Client: The target is a plant dynein light chain: MLEGKALIEDTDMPVKMQIQAMACASQALDVYDVLDCKSIAAHIKKEFDKKYGGGWQCVVGSNFGCFFTHTKGTFIYFTLETLNFLIFKGASSPPSSPR

The starting antibody Fv is: VH: EVQLVQSGAEVKKPGESLKISCKGSGYRSSIYYIGWVRQMPGKGLEWMGDIFPGDGDTTYSEKFKVQVTISADKSISTAYLQWSSLKASDTAMYYCARSRDFGILLPPSPFDYWGQGTLVTVSS VL: DIVMTQTPLSLSVTPGQPASISCRSSQSLLNSYGLDVLHWYLQKPGQSPQLLIYKFLGPKSGVPDRFSGSGSGTDFTLKISRVEAEDVGVYYCSQGLQYPPTFGQGTKVEIK

This is the structural model for those sequences.
Amino acid sequence: MLEGKALIEDTDMPVKMQIQAMACASQALDVYDVLDCKSIAAHIKKEFDKKYGGGWQCVVGSNFGCFFTHTKGTFIYFTLETLNFLIFKGASSPPSSPR
Amino acid sequence: EVQLVQSGAEVKKPGESLKISCKGSGYRSSIYYIGWVRQMPGKGLEWMGDIFPGDGDTTYSEKFKVQVTISADKSISTAYLQWSSLKASDTAMYYCARSRDFGILLPPSPFDYWGQGTLVTVSS
Amino acid sequence: DIVMTQTPLSLSVTPGQPASISCRSSQSLLNSYGLDVLHWYLQKPGQSPQLLIYKFLGPKSGVPDRFSGSGSGTDFTLKISRVEAEDVGVYYCSQGLQYPPTFGQGTKVEIK
């Protein structure tokens, strides 16, 4: 992997959303130190909640394992610089009226 | 804060050489292209070329390919635009600007931050 | 090279009124993913250009919501819903579909 280039490892997002994920990550890195992974993740989650509705989750780090359930078409895992980025929308609760 | 700071204005004579600089700060330069854009007095924007300082990958406009050299020194986050022999028609404002390789979009990428410009005046 | 043509080249607007700028490309700007690789920049008087809009992503962070881009293929429009004094300057469209990236001639927006 070339240092500094983005690399998508896995995704089911539409292409426009994939580009938005990488743009949000790049913007977060313009504001926050690469060691401040919590602030980076919070920034990305907030932007996705604003653009695509609530319920987004974001994990940022250099080394992590995770296992999760996500809404169809909302998942991306990519690397940028020395960090891995995981963005997904968690499964929502069923509406209370229809069961 | 992301900044691109360019070297100061230049007044030159035809035939002289010139190297102008663009120093980036507030971001990690290894993941961004630096492009050079010319704006002749009272005119619009013309792309001259770009460089990826991380590996030195350089692309030139055919119009400028033999007229200028684009280079970078990644150790000091600086890109350069250089003429070996200036002409009066090189009188213009020169901007550097940064863009990002998104991996799935092919270059050229849009410029999200711009330097303040370097005015180059070439007069006999 | 892809030619970008803007109309009008100059526009004088009463504050608070809408403005619309057209950009036409000599060939389709749709890439293999079906995205229009078209961007809008503003150069305020005495300043460097600044990116306003990616057509495929929407406005850059920090750009007021009165700015919007529309269109597809070869015909694109930048709209300002209510022009403010700070919006004066020259607007450029640009394509990033292929090298060399090219710009429209610019549209100068002034307050009446």
């Amino acid at each position: 992997m070339l240092e500094g280039k983005a690399l998508i490892e896995d995704t089911d997002m539409p292409v426009k959303m994939q580009i938005q994920a990488m743009a949000c990550a790049s913007q977060a890195l313009d504001v926050y130190d690469v060691l401040d992974c919590k602030s980076i993740a919070a920034h990305i989650k907030k932007e996705f909640d604003k653009k695509y509705g609530g319920g987004w989750q974001c994990v940022v780090g250099s080394n992590f394992g995770c296992f999760f359930t996500h809404t169809k078409g909302t998942f991306i895992y990519f690397t940028l610089e020395t960090l891995n980025f995981l963005i997904f929308k968690g499964a929502s609760s069923p509406p209370s009226s229809p069961r | 804060e992301v900044q691109l700071v360019q070297s100061g204005a230049e007044v030159k004579k035809p035939g002289e050489s010139l190297k102008i600089s663009c120093k980036g700060s507030g971001y990690r330069s290894s993941i961004y292209y630096i492009g050079w854009v010319r704006q002749m007095p009272g005119k619009g924007l013309e792309w001259m070329g770009d460089i990826f300082p991380g590996d030195g990958d350089t692309t030139y406009s055919e119009k400028f390919k033999v007229q200028v050299t684009i280079s970078a020194d990644k150790s000091i986050s600086t890109a350069y635009l250089q003429w070996s022999s200036l002409k009066a028609s090189d009188t213009a404002m020169y901007y550097c600007a940064r863009s990002r390789d998104f991996g799935i979009l092919l270059p050229p990428s849009p410029f999200d931050y711009w330097g303040q410009g370097t005015l180059v005046t070439v007069s006999s | 090279d892809i030619v970008m043509t803007q109309t009008p080249l100059s526009l004088s607007v009463t504050p608070g009124q809408p403005a619309s700028i057209s950009c036409r490309s000599s060939q389709s700007l749709l890439n293999s993913y079906g995205l229009d690789v078209l961007h809008w920049y503003l150069q305020k008087p005495g300043q460097s250009p600044q990116l306003l809009i990616y057509k495929f992503l929407g406005p850059k962070s920090g750009v007021p919501d009165r700015f919007s881009g529309s269109g597809s293929g070869t015909d694109f429009t930048l709209k300002i819903s209510r022009v403010e004094a700070e919006d004066v300057g020259v607007y450029y469209c640009s394509q990033g579909l292929q090298y060399p990236p090219t710009f429209g001639q610019g549209t100068k927006v002034e307050i009446k």

How does it sit?

Consultant: Every structure and binding outcome here is computed by a model rather than measured. Numbering is sequential along each chain; antibody residues carry VH or VL, and all others are the target's.

CDR-H3 and the VL loops cover a helix bearing Val15, Ile19, Met22 and Ala23. VH Arg98 forms a salt bridge with Asp30, while CDR-H1 and CDR-H2 reach the loops around Lys5 and Glu81. This design is our first reference.

Client: VH Phe52 rests on Lys5, VH Arg100 meets Ser26, and VH Asp101 grazes Lys5 and Ala6. Would VH Phe52Tyr + VH Arg100Met + VH Asp101Tyr be worth keeping?

Consultant: Yes, predicted binding improves greatly, making this the reference. VH Tyr52 hydrogen-bonds to the Gly4 and Lys5 backbone, VH Met100 contacts Ala23, and VH Tyr101 lies against Lys5 and Ala6. The added hydroxyl and nonpolar packing may both help, though their shares cannot be separated.

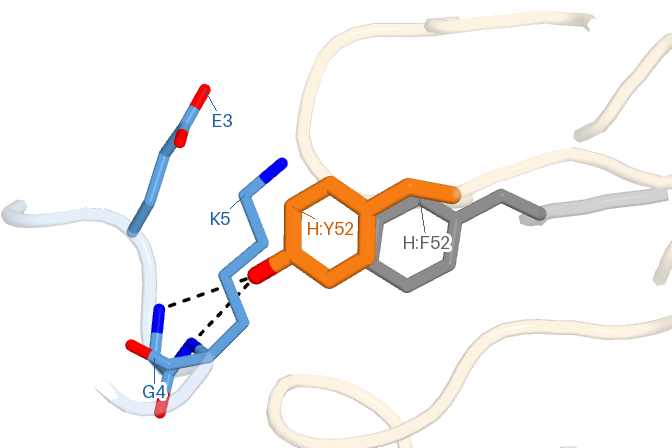
VH Phe52Tyr beside Glu3, Gly4 and Lys5, with the old side chain gray, the new one orange and target residues blue. These views use one predicted model apiece and draw its polar contacts as dashes; the text follows the consensus of the predictions, so the two can differ.

Client: VH Arg28 pairs with Glu81, VH Tyr52 holds the Lys5 loop, and VH Asp55 sits near the like-charged Glu3. Would switching to VH Arg28Ser + VH Tyr52Thr + VH Asp55Ser improve our hit?

Consultant: No, a large predicted setback. None of the new residues keeps steady contact. Losing the salt bridge and aromatic ring probably outweighs any relief from repulsion.

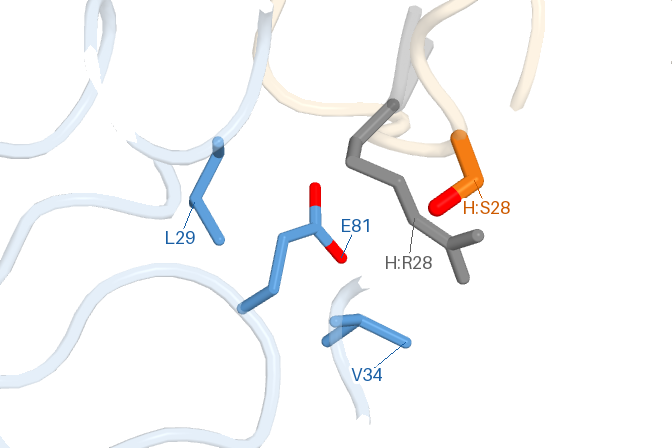
VH Arg28Ser with Leu29, Val34 and Glu81.

Client: VH Phe102 covers Ile19, Met22 and Ala23, VH Leu105 meets Ile8 and Gln18, and VL Leu35 touches Lys16. Is VH Phe102Leu + VH Leu105Phe + VL Leu35Glu likely to gain or lose affinity?

Consultant: It is predicted to lose a great deal. No reliable pose emerges, so I can only suspect that this largely hydrophobic patch tolerates reshaping or added charge poorly.

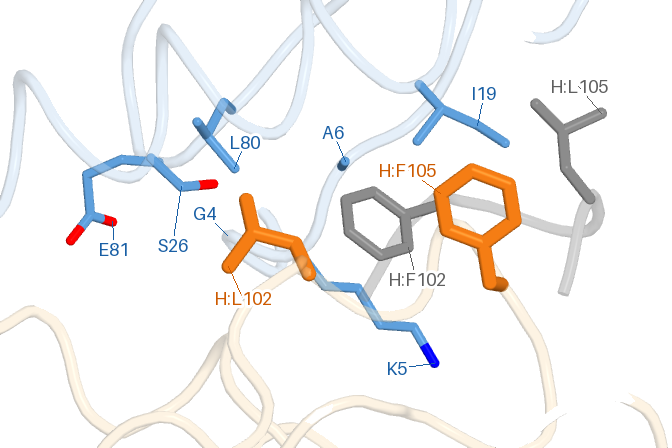
VH Phe102Leu + VH Leu105Phe overlaid on the earlier pose, with Lys5, Ile19 and Ser26.

Client: VH Arg28 and VH Arg98 pair with Glu81 and Asp30 respectively, and framework VL Tyr54 skims Gln27. Does VH Arg28Asp + VH Arg98Lys + VL Tyr54Lys improve recognition?

Consultant: No, predicted recognition worsens sharply. The placement is too uncertain to read contacts, but an acid facing Glu81 could turn attraction into repulsion.

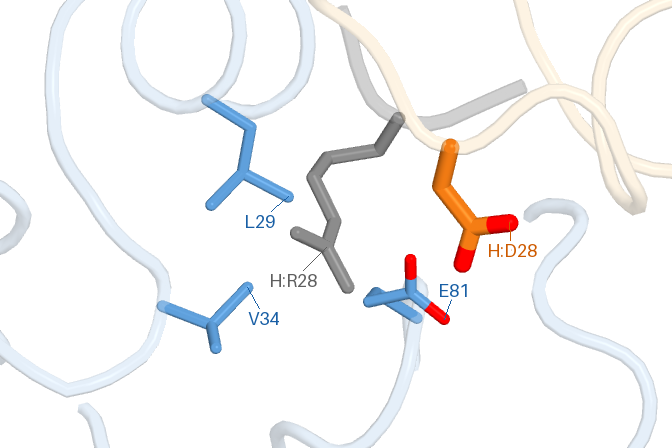
VH Arg28Asp overlaid on the earlier pose, with Leu29, Val34 and Glu81.

Client: Take VH Arg28 at Glu81 and VH Tyr52 on the Lys5 loop. Does the antibody bind better with VH Arg28Lys + VH Tyr52Lys?

Consultant: No, far worse in the prediction. Both lysines only brush the target, losing the salt bridge and the tyrosine's hydrogen bonds. Positive charge alone apparently does not secure Glu81 in this combination.

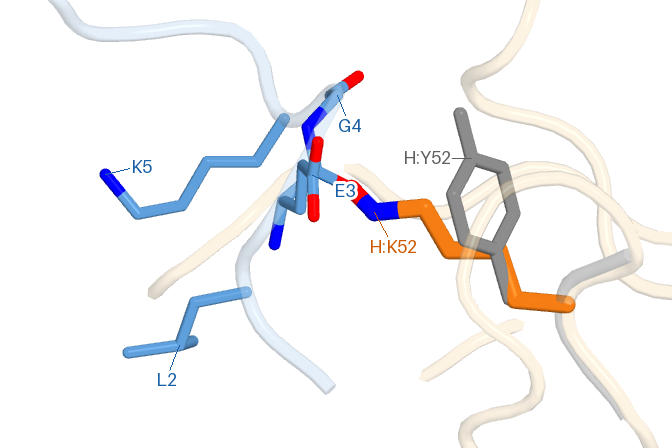
VH Tyr52Lys near Glu3, Gly4 and Lys5, with the old binder overlaid on the new pose.

Client: Neither VH Ile104 in CDR-H3 nor VL Val37 in CDR-L1 steadily touches the target in the reference. Would VH Ile104Ser + VL Val37Pro be worth adopting?

Consultant: Yes, predicted binding improves, and this becomes the reference. Neither new residue makes steady contact, so there is no direct explanation. Nearby VL Leu35 gains Val15 and Ile19, perhaps through altered loop shape, although VH Tyr52 loses its bond to Gly4.

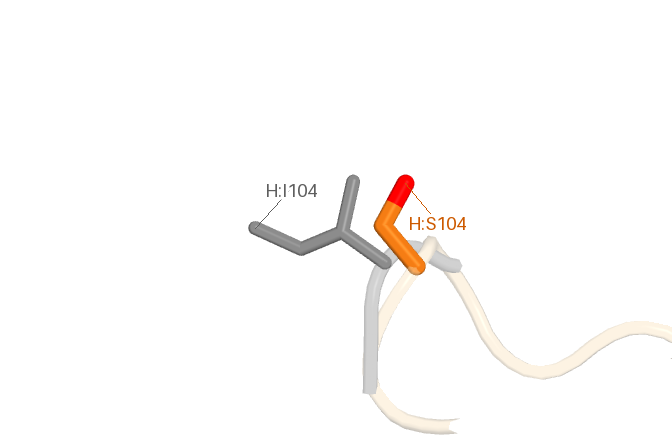
VH Ile104Ser, with no target residue close enough to draw.

Client: VH Arg98 pairs with Asp30, VH Gly103 grazes Ala6 and Met22, and VL Phe56 meets Lys16 while its backbone bonds to Gln20. Would VH Arg98Ala + VH Gly103Ile + VL Phe56Pro improve on the reference?

Consultant: No, a major computed setback. VH Ile103 reaches Ala6, but the salt bridge and Gln20 bond disappear. Alanine has no charge and proline no backbone NH, which plausibly explains those losses.

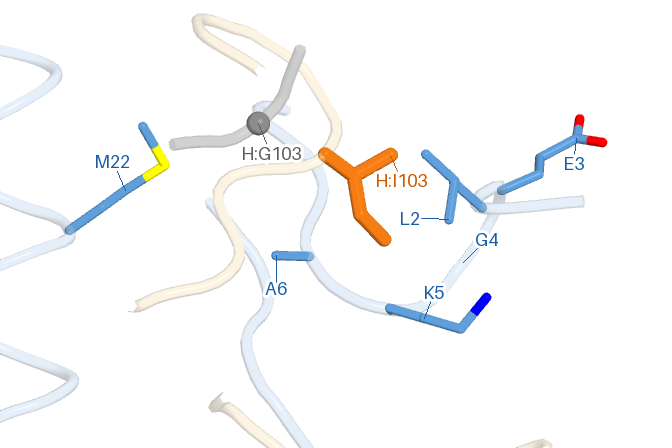
VH Gly103Ile with Lys5, Ala6 and Met22.

Client: VH Ile31 nestles among Ser26, Leu29, Leu80 and Glu81, while VH Ser29 and VL Lys60 lack steady contacts. How do you assess VH Ser29Lys + VH Ile31Asn + VL Lys60Gln?

Consultant: It is expected to gain affinity and becomes the reference. VH Asn31 keeps Leu80 and hydrogen-bonds to Ser26 and the Ala6 backbone, while neighbouring VH Ser30 gains bonds to Gly4 and Glu81. The other two substitutions make only glancing contact. The amide may suit this partly polar site, though it is not tested alone.

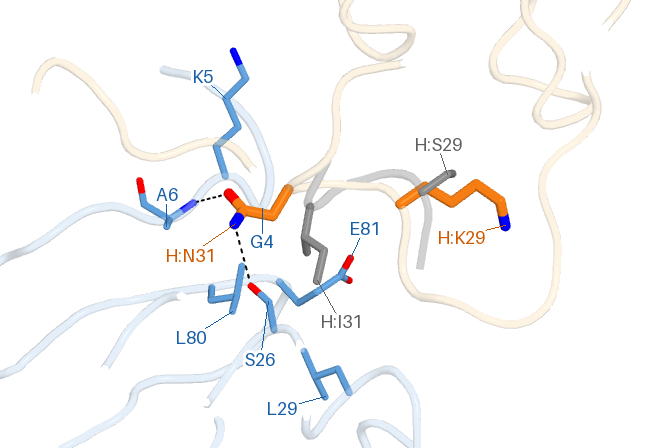
VH Ile31Asn + VH Ser29Lys with Ala6, Ser26, Leu80 and Glu81.

Client: VH Tyr33 hydrogen-bonds to Lys5, and VL Leu35 covers Val15, Lys16 and Ile19. Does VH Tyr33Asn + VL Leu35Ser confer better recognition?

Consultant: No, modelled recognition is much worse, with no dependable pose. Smaller polar residues might fall short of Lys5 and leave the helix uncovered.

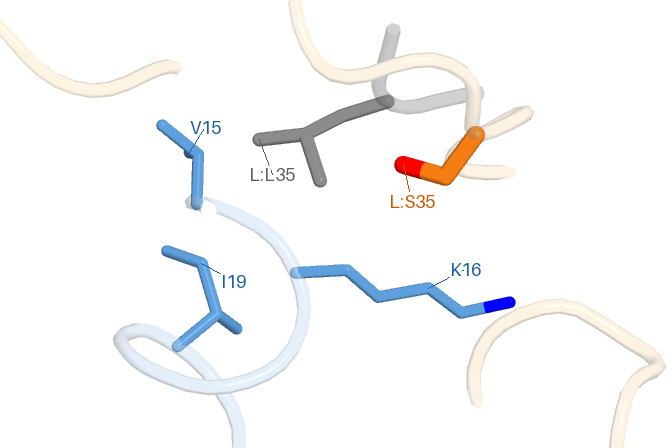
VL Leu35Ser overlaid on the earlier pose, with Val15, Lys16 and Ile19.

Client: VH Arg28 pairs with Glu81, VH Asn31 links Ala6 and Ser26, and VH Tyr101 leans on Lys5. Is binding better with VH Arg28Gly + VH Asn31Pro + VH Tyr101His?

Consultant: No, it is predicted to be far worse. VH His101 retains Lys5 and VH Pro31 touches Leu80 and Glu81, but the salt bridge and amide hydrogen bonds vanish. Packing seemingly cannot replace them.

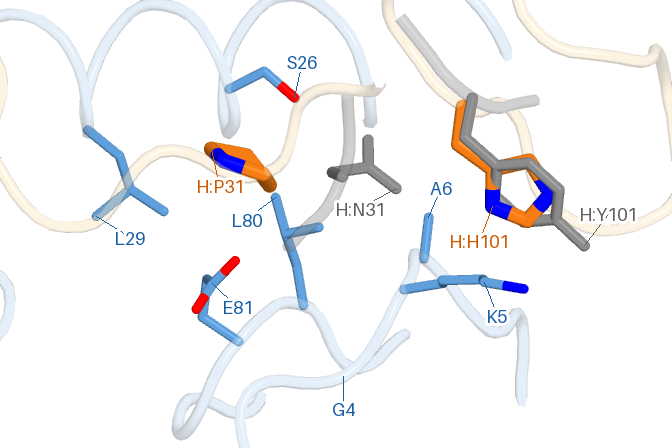
VH Asn31Pro + VH Tyr101His with Lys5, Ala6, Leu80 and Glu81.

Client: VH Asn31 bonds to Ala6 and Ser26, VH Tyr33 bonds to Lys5, and VL Tyr54 skims Ile19 and Ala23. Would VH Asn31Asp + VH Tyr33Ala + VL Tyr54Met be worth keeping?

Consultant: No, predicted binding declines steeply. VH Asp31 touches Lys5 but sits near Glu81, and the other two lack steady contact. Repulsion probably compounds the lost hydrogen bonds.

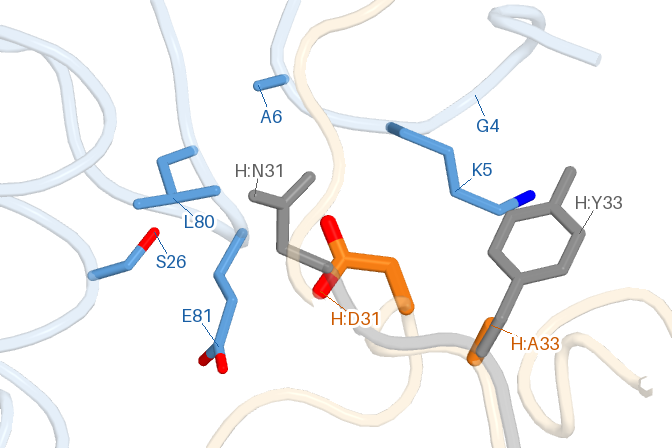
VH Asn31Asp + VH Tyr33Ala with Lys5, Ser26 and Glu81.

Client: Beside VH Asn31 and those same bonds, VH Tyr32 grazes Ser26 and Asp30, while VH Tyr52 rests on Lys5. Would moving to VH Asn31Pro + VH Tyr32Asp + VH Tyr52Val improve our hit?

Consultant: No, the model predicts a severe setback. VH Asp32 meets Gly4, but VH Pro31 and VH Val52 disengage, likely loosening the hold on the Lys5 loop.

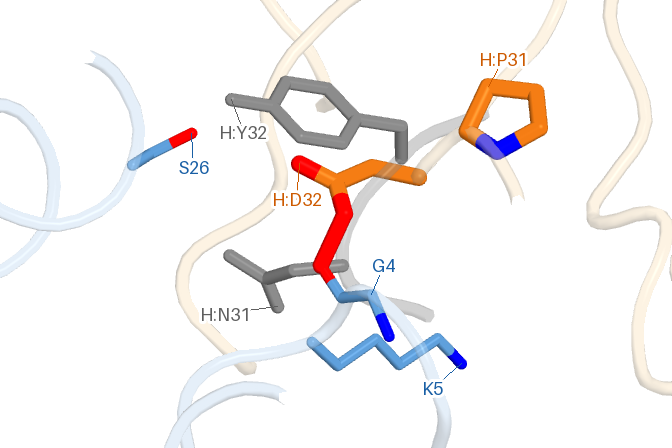
VH Asn31Pro + VH Tyr32Asp near Gly4, Lys5 and Ser26, with the old binder overlaid on the new pose.

Client: VH Ser30 bonds to Gly4 and Glu81, VL Tyr33 covers Val15, and VL Gln60 brushes Gln27. Would VH Ser30Asn + VL Tyr33Asp + VL Gln60Ser gain or lose affinity?

Consultant: A large loss is expected. VH Asn30 trades the serine's bonds for a backbone bond to Lys5, VL Asp33 still meets Val15, and VL Ser60 has no steady partner. Both that trade and a charge against valine could be costly.

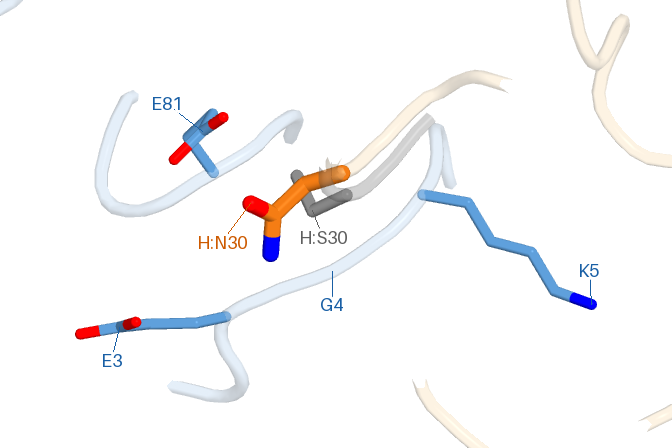
VH Ser30Asn with Gly4, Lys5 and Glu81.

Client: VH Asn31 bridges Ala6 and Ser26, and VL Phe56 contacts Lys16, Ile19 and Gln20. Does VH Asn31Leu + VL Phe56Tyr improve recognition?

Consultant: No, computed recognition falls sharply. VH Leu31 lies against Ser26 and Leu80 without hydrogen bonds, and VL Tyr56 loses Ile19. Leucine is close to asparagine in size, suggesting that polarity matters, though the tyrosine may share the blame.

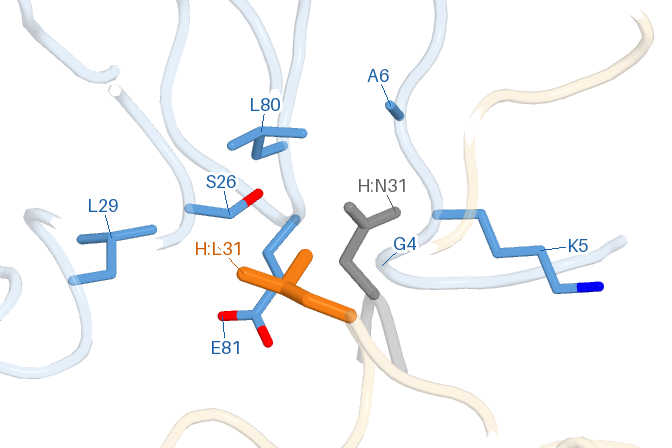
VH Asn31Leu with Ala6, Ser26 and Leu80.

Client: VH Lys29 only grazes Glu81, whereas VH Ser30 bonds to it and Gly4. Does the antibody bind better with VH Lys29Ser + VH Ser30Gly?

Consultant: No, predicted binding is much worse. VH Ser29 makes faint contacts, and VH Gly30 keeps just the backbone bond to Glu81. The missing hydroxyl and a floppier loop are plausible causes.

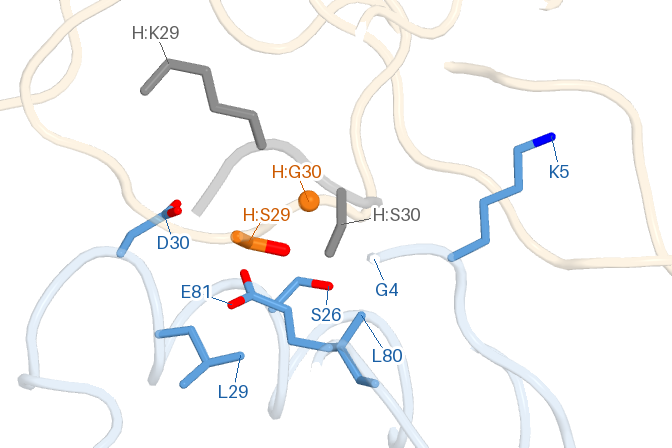
VH Lys29Ser + VH Ser30Gly with Gly4, Asp30 and Glu81.

Client: VH Ser30 holds Gly4 and Glu81, VH Asn31 holds Ala6 and Ser26, and VH Ser104 has no steady partner. Would VH Ser30Asn + VH Asn31Arg + VH Ser104Glu be worth adopting?

Consultant: No, modelled binding declines greatly. VH Arg31 gains salt bridges to Asp30 and Glu81, but VH Asn30 hardly engages and VH Glu104 stays free. Elsewhere, VH Phe102 loses Ala23 and VL Phe56 its Gln20 bond. The contacts give no clear explanation; perhaps arginine's bulk disturbs the wider fit.

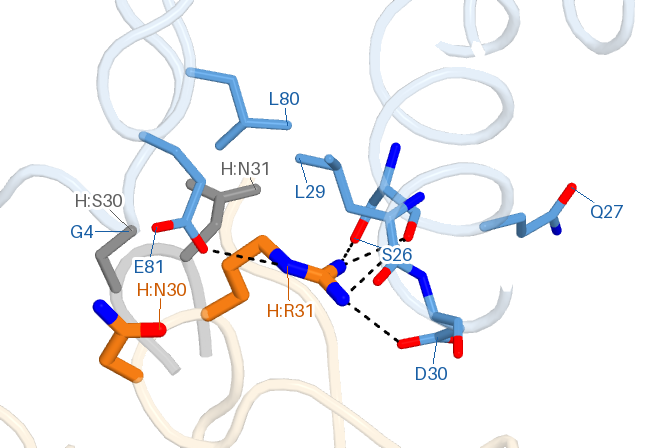
VH Ser30Asn + VH Asn31Arg with Ser26, Asp30 and Glu81.

Client: VH Tyr27 skims Asp30, VL Phe56 meets Lys16, Ile19 and Gln20, and VL Leu57 covers Gln20 and Ala23. Would VH Tyr27Arg + VL Phe56Trp + VL Leu57Asp improve on the reference?

Consultant: No, a large predicted setback. VH Arg27 reaches target Val31 and Tyr32, and VL Asp57 pairs with Lys51 but gives up Ala23. VL Trp56 loses Lys16, and VH Ser30 loses Gly4. The new polar contacts apparently fail to compensate.

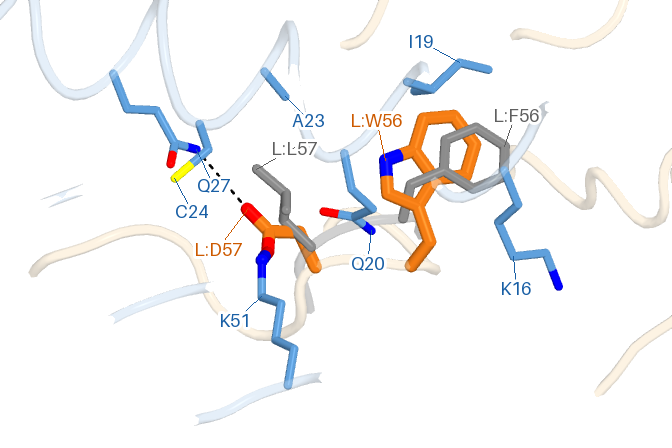
VL Phe56Trp + VL Leu57Asp with Ile19, Gln20, Ala23 and Lys51.

Client: Which design is best overall?

Consultant: The last reference, predicted to bind far better than the start, with a confidently modelled interface: VH: EVQLVQSGAEVKKPGESLKISCKGSGYRKSNYYIGWVRQMPGKGLEWMGDIYPGDGDTTYSEKFKVQVTISADKSISTAYLQWSSLKASDTAMYYCARSMYFGSLLPPSPFDYWGQGTLVTVSS VL: DIVMTQTPLSLSVTPGQPASISCRSSQSLLNSYGLDPLHWYLQKPGQSPQLLIYKFLGPQSGVPDRFSGSGSGTDFTLKISRVEAEDVGVYYCSQGLQYPPTFGQGTKVEIK

It carries VH Ser29Lys + VH Ile31Asn + VH Phe52Tyr + VH Arg100Met + VH Asp101Tyr + VH Ile104Ser + VL Val37Pro + VL Lys60Gln.

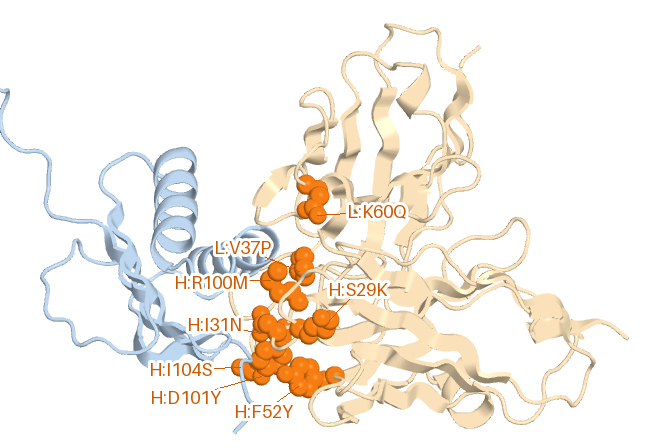
The final complex, with the target pale blue, the binder pale orange and side chains that differ from the start as orange spheres.

Client: What does this target want from a binder?

Consultant: Substitutions come in groups here, so individual preferences are inferred. The predictions favor nonpolar cover for the helix from Val15 to Ala23, supplied by VH Met100, VH Phe102, VH Leu105, VL Tyr33, VL Leu35, VL Phe56 and VL Leu57. Around Lys5 they favor tyrosines at VH positions 33, 52 and 101. They also favor small hydrogen-bonding residues, VH Ser30 for Gly4 and Glu81 and VH Asn31 for Ala6 and Ser26, flanked by VH Arg28 and VH Arg98 pairing with Glu81 and Asp30.

They disfavor acids near Glu81 or against the hydrophobic patch, shortening those arginines or tyrosines, and putting proline, leucine or arginine at VH position 31. Extra salt bridges appear a poor trade when existing packing and hydrogen bonds are lost.